# Swapping side chains on a nanobody against a MarR family regulator

The target is a MarR family transcriptional regulator from Paenibacillus.

Target sequence: MTEPNFDKCLYFTVSKLNRTITRIAEEEFSRIGLSPTYAFLLMLVNSTPGITPTELSEKLFVTPSTITRFLDKLEGKGLVRRKGEGKRICVHPTEASAAMQAKLDDAWDALCPRYFELFGEEMCRELSNVAKAAAEKAK

Starting nanobody, numbered sequentially: DVQLVESGGGVVQPGGSLRLSCVASGYTDDIYSMGWYRQAPGKEREKVAHILNSGNANYADSAKGRFTISRDESKNTVYLQMNSLRPEDTAAYYCRARSLLYLFEYWGQGTLVTVSS

Here is the predicted structure of the unmutated complex.
Amino acid sequence: MTEPNFDKCLYFTVSKLNRTITRIAEEEFSRIGLSPTYAFLLMLVNSTPGITPTELSEKLFVTPSTITRFLDKLEGKGLVRRKGEGKRICVHPTEASAAMQAKLDDAWDALCPRYFELFGEEMCRELSNVAKAAAEKAK
Amino acid sequence: DVQLVESGGGVVQPGGSLRLSCVASGYTDDIYSMGWYRQAPGKEREKVAHILNSGNANYADSAKGRFTISRDESKNTVYLQMNSLRPEDTAAYYCRARSLLYLFEYWGQGTLVTVSS
């Protein structure tokens, strides 16, 4: 081998794993016309009506400006509604988002068996735990 | 991790009722939904009902109109009220919990429901 071996490079190994994990999630959520991040955001709103953009930013690990952009898009699709409630903005589901709940649940439920088939249950647990611990160290 | 313990199974006559309970303990803060599945002998496990933290419930066609899923104020206990029971409802009933933050599902040990005259 005349070239560097990237199999031990953290950047490339994590990137390679992320591409596989993302592809599978995109395949399952494409059936409902949403990318995985938008689908998870909508699932949080359906599960916790009145959730704030700050709470969404924290749970999804994205910036407040990114959450605003995502909420603008979902609100434009009629899937969420923002409402001022005192000193804060609260995000609520709509009839359209509630109607999607069964499809969202089905897509989410399909992820676990696909990842378990590919990696095995034990490896999935280990990867999630290590990634969570590493992300906490990185703030 | 989350531990799930079911109770409330038993033997009833057709047309009878049972109320199943599932208590979640351990690391429950991230539970997205809780629900009930069942498995009759020789058959695959099938969804019966599930419920979100909002209280929004979803039912399999076989359960609609006869079964009601609910949860207590702590959101750590979920119930399945089963009315108008039929022999085809005979199965082991399993509680399931799921977290959005983990791709893992948690299962209880199951509670047996037998509907026979």

All structures and binding effects here are computed from modelled interfaces rather than measured.

## S54R and R98L

What happens if the binder takes S54R in CDR2 and R98L in CDR3?

Prediction: Affinity decreases. In the starting design, S54 makes a backbone hydrogen bond with target S47 and rests against P49, while R98 lies on target W108 and forms a salt bridge with D109. Leucine cannot supply that charge, but the variant has no reliable pose, and either swap could be responsible.

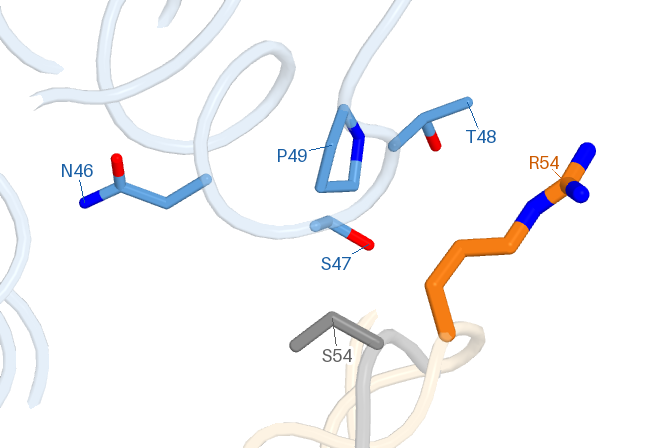
S54R near target N46, S47, T48 and P49, with the old side chain gray, the new one orange and target residues blue. The close-ups each come from a single predicted structure, whose polar contacts are dashed; the description keeps to bonds found in a majority of the models.

## S99N

How does the CDR3 swap S99N compare with the starting design?

Prediction: It is tolerated, with little change. Serine and asparagine both only graze target W108, which suggests that neither contributes much. The starting design remains the current lead.

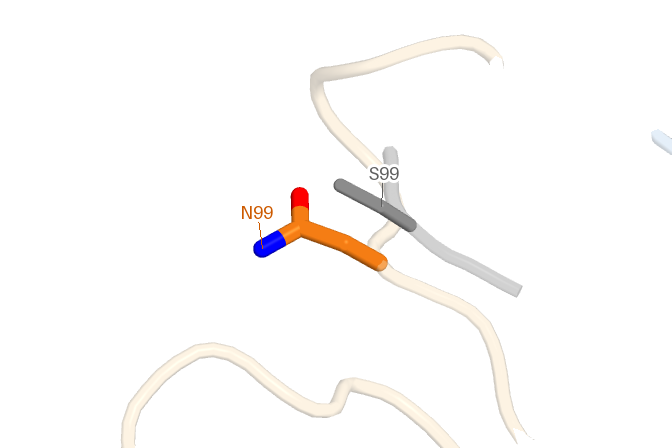
S99N, with no target residue close enough to be drawn.

## Y102R and L103G

What about two neighboring CDR3 swaps, Y102R and L103G?

Prediction: The pair is damaging. Binder Y102 only brushes target W108 and K132, but L103 nestles against L111 and Y115. Glycine removes that hydrophobic side chain, and arginine may bring a positive charge near K132. The modelled complex is too uncertain to separate these effects.

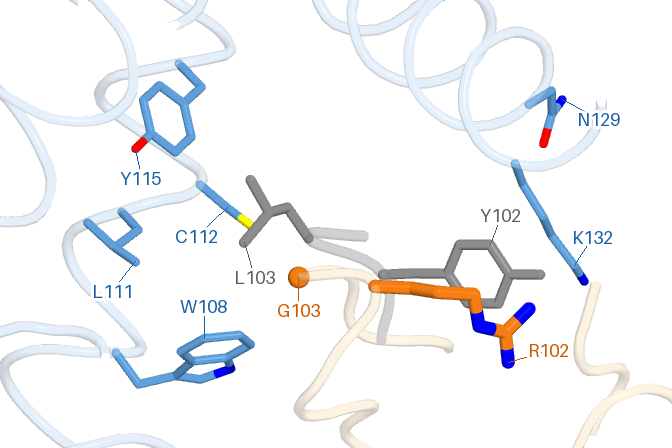
Y102R and L103G with target W108, L111, C112, Y115, N129 and K132.

## R98G

What does R98G do by itself?

Prediction: Affinity falls. Glycine has neither a long chain to lay against target W108 nor a charge to pair with D109, and it may loosen CDR3. No dependable pose emerges, but this single swap suggests that the arginine matters.

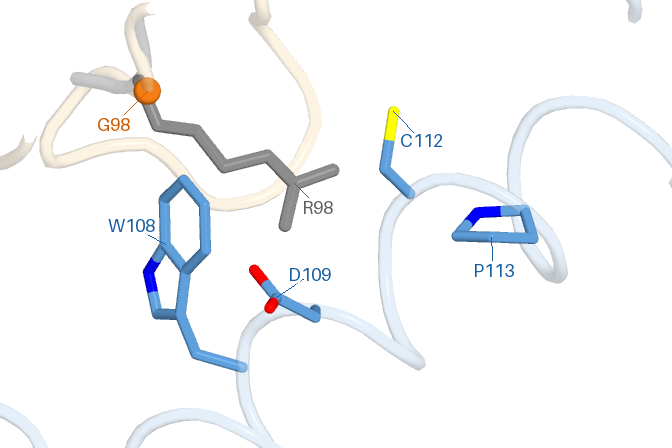
R98G laid onto the earlier design's pose, with target W108, D109, C112 and P113.

## L52F

How does the binder respond to L52F in CDR2?

Prediction: The swap is damaging. Leucine sits against target Q101. Phenylalanine is also hydrophobic, but its rigid ring may not fit the same space; the candidate's placement is too doubtful to confirm this.

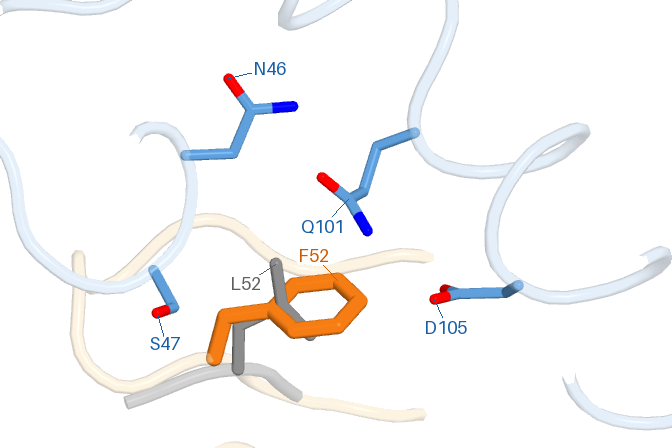
L52F beside target N46, S47, Q101 and D105.

## L52Q

And L52Q, at the same position?

Prediction: Affinity decreases. Glutamine could in principle hydrogen-bond with target Q101, yet the binder finds no settled position. Together with L52F, this hints that leucine's compact, branched shape suits the spot.

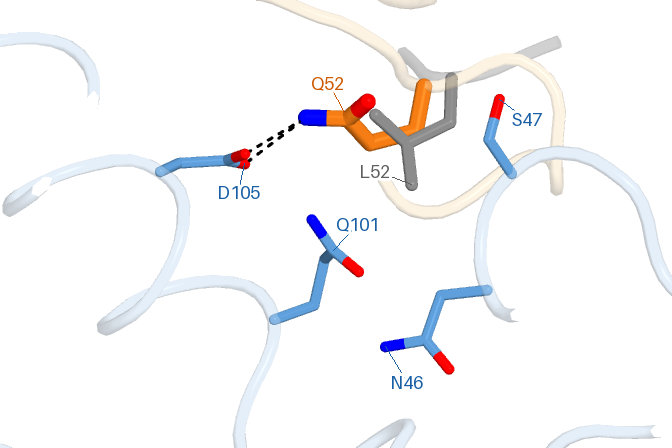
L52Q beside target N46, S47, Q101 and D105.

## L100K and L103Y

What follows from L100K and L103Y in CDR3?

Prediction: Together they are damaging. Binder L100 occupies a hydrophobic patch formed by target F40, M43, L44 and W108, where burying a charged lysine would probably be costly. Tyrosine also adds bulk where L103 meets target L111 and Y115. With no trustworthy pose, neither swap can be singled out.

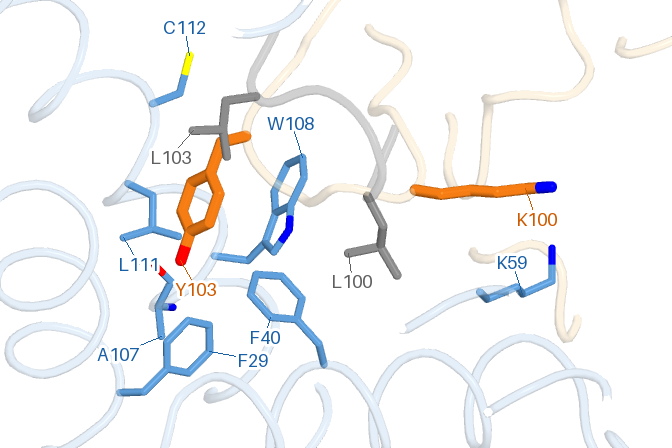
L100K and L103Y laid onto the earlier design's pose, with target F29, F40, K59, A107, W108, L111 and C112.

## S54Y and R98W

How do the aromatic swaps S54Y and R98W fare?

Prediction: Affinity goes down. Tyrosine needs much more room than serine beside target S47 and P49. Tryptophan might stack on target W108 but cannot form the salt bridge to D109. Both explanations are tentative, since the binding geometry is unresolved.

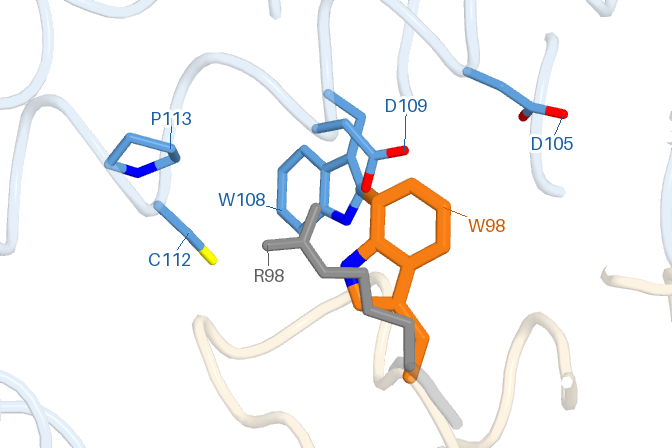
R98W near target D105, W108, D109, C112 and P113.

## S54D and L103K

What is the effect of adding two charges, S54D and L103K?

Prediction: The combination is damaging. Aspartate may sit poorly near the backbone of target S47, while lysine replaces the leucine lying against target L111 and Y115. The candidate has no convincing pose to show which matters more.

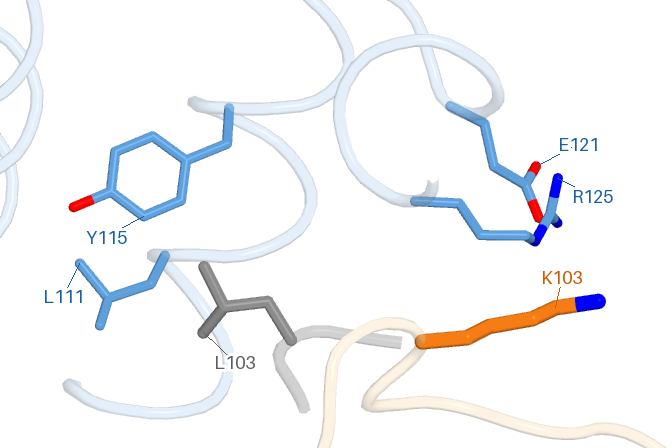
L103K laid onto the earlier design's pose, with target L111, Y115, E121 and R125.

## L100I

What changes with L100I?

Prediction: The swap is tolerated, leaving affinity about the same. Isoleucine covers the same target residues, F40, M43, L44 and W108, and binder L103 gains contact with W108. The patch seems to accept either branched hydrocarbon. The starting design is still the current lead.

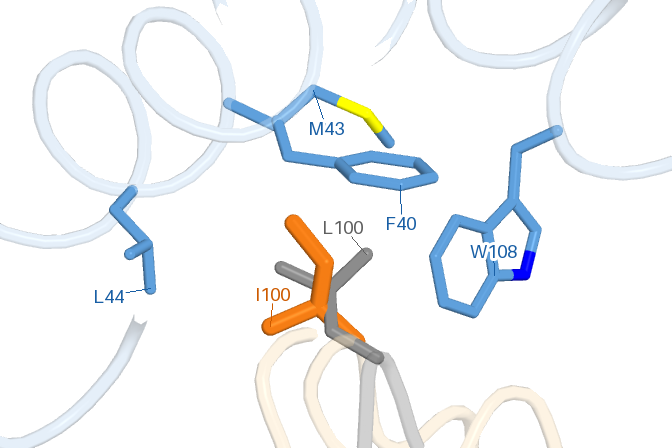
L100I among target F40, M43, L44 and W108.

## Y32D

How does Y32D in CDR1 affect the complex?

Prediction: It is advantageous, and this candidate becomes the current lead. Tyrosine lies against target M43 and S47 and hydrogen-bonds with Q101 and D105, whereas aspartate only skims S47. Binder R98 also loses its salt bridge to target D109. Binder L103 gains contact with target W108, but that also happens with L100I, to no clear benefit. The contacts do not explain this improvement.

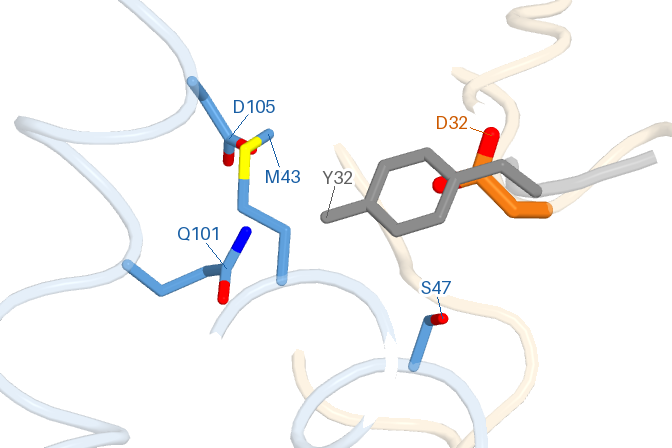
Y32D near target M43, S47, Q101 and D105.

## S33A and N56I

With D32 in place, what do S33A in CDR1 and N56I in CDR2 do?

Prediction: Affinity increases, and both swaps join the current lead. Position 33 makes no lasting target contact with either side chain. N56 hardly reaches target A98, but isoleucine settles against N46, A98 and Q101. Binder S54 now also packs against target S47, while binder N58 meets A102 and hydrogen-bonds with D105. Hydrophobic packing at position 56 is a plausible contributor, though the two swaps are not tried separately.

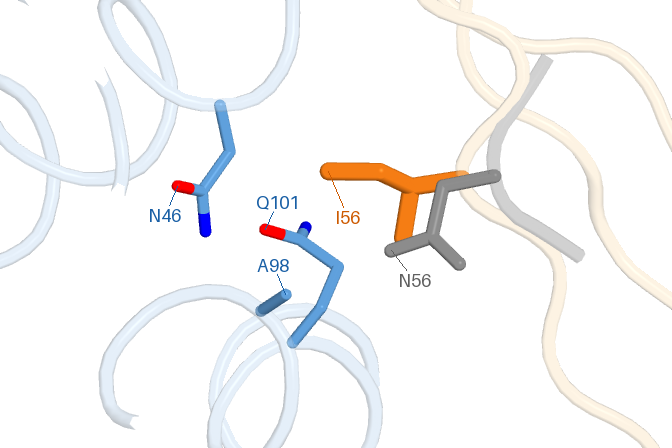
N56I with target N46, A98 and Q101.

## S99E

What does S99E do to the current lead?

Prediction: The swap is advantageous and is carried forward. Glutamate, like serine, makes only glancing contact with target W108. Next door, the backbone of binder L100 gains a hydrogen bond to W108, while binder N58 loses its bond to target D105. Since asparagine here made little difference in the starting design, glutamate's charge or length may help indirectly by positioning CDR3.

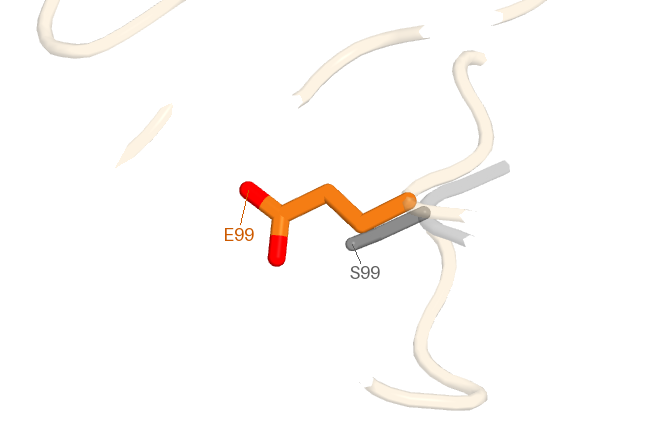
S99E, with no target residue near enough to appear.

## L52M

How does L52M compare with the current lead?

Prediction: Affinity decreases, so leucine stays. Both side chains touch target N46, S47 and Q101, but the binder's framework K47 loses its salt bridge to target D109. Flexible methionine may seat the binder less precisely. Like phenylalanine and glutamine, it lacks leucine's compact, branched aliphatic shape.

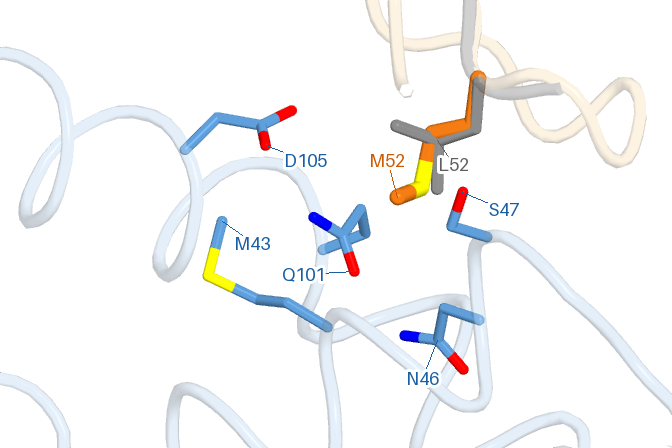
L52M with target M43, N46, S47, Q101 and D105.

## I56V

What happens with I56V, a side chain one carbon smaller?

Prediction: It is severely damaging, and isoleucine stays. Isoleucine spans target N46, A98 and Q101, whereas valine keeps no stable target contact. Asparagine also hardly reached this surface, so the position seems to need reach as well as hydrophobicity.

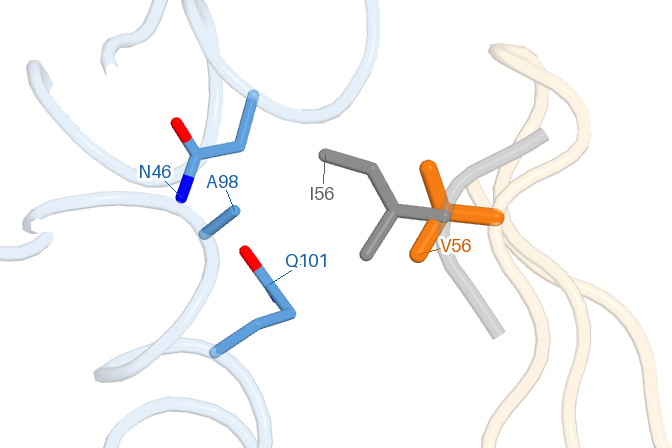
I56V near target N46, A98 and Q101.

## The resulting design

The best design carries Y32D, S33A, N56I and S99E. Its predicted affinity is far higher than that of the start, and its interface is modelled with confidence.

Final sequence: DVQLVESGGGVVQPGGSLRLSCVASGYTDDIDAMGWYRQAPGKEREKVAHILNSGIANYADSAKGRFTISRDESKNTVYLQMNSLRPEDTAAYYCRARELLYLFEYWGQGTLVTVSS

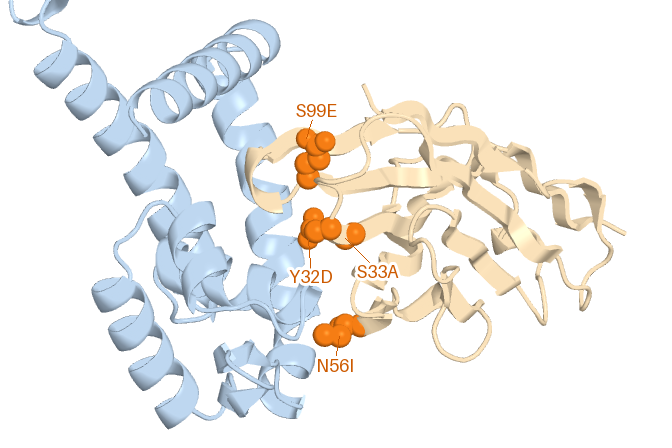
The whole final complex, with the target pale blue, the binder pale orange and side chains that differ from the start as orange spheres.

## What this target wants from a binder

The predictions favor hydrophobic CDR3 side chains against the target's helices. Leucine at binder position 100, or isoleucine as tried in the starting design, covers target F40, M43, L44 and W108. Binder L103 meets target W108, C112 and Y115. Alongside them, binder L101 contacts target L44 and K59, Y102 hydrogen-bonds with K132, and F104 lies against R125.

In CDR2, they favor leucine at 52 and isoleucine at 56, fitted against the surface around target N46 and Q101. Serine at 54 hydrogen-bonds with the target backbone at N46 and S47.

The target's acidic residues are matched by positive or hydrogen-bonding partners. Binder K47 pairs with D106 and D109, R96 with D109, and R98 with D105, which also hydrogen-bonds with binder H50. Aspartate at binder position 32 and glutamate at 99 are favored despite little direct contact.

The clearest things to avoid, on these predictions, are valine at 56, glycine at 98, and phenylalanine, glutamine or methionine at 52. Bulk or charge at 54, lysine at 100 and replacements of L103 also look unfavorable, although that evidence comes only from paired swaps.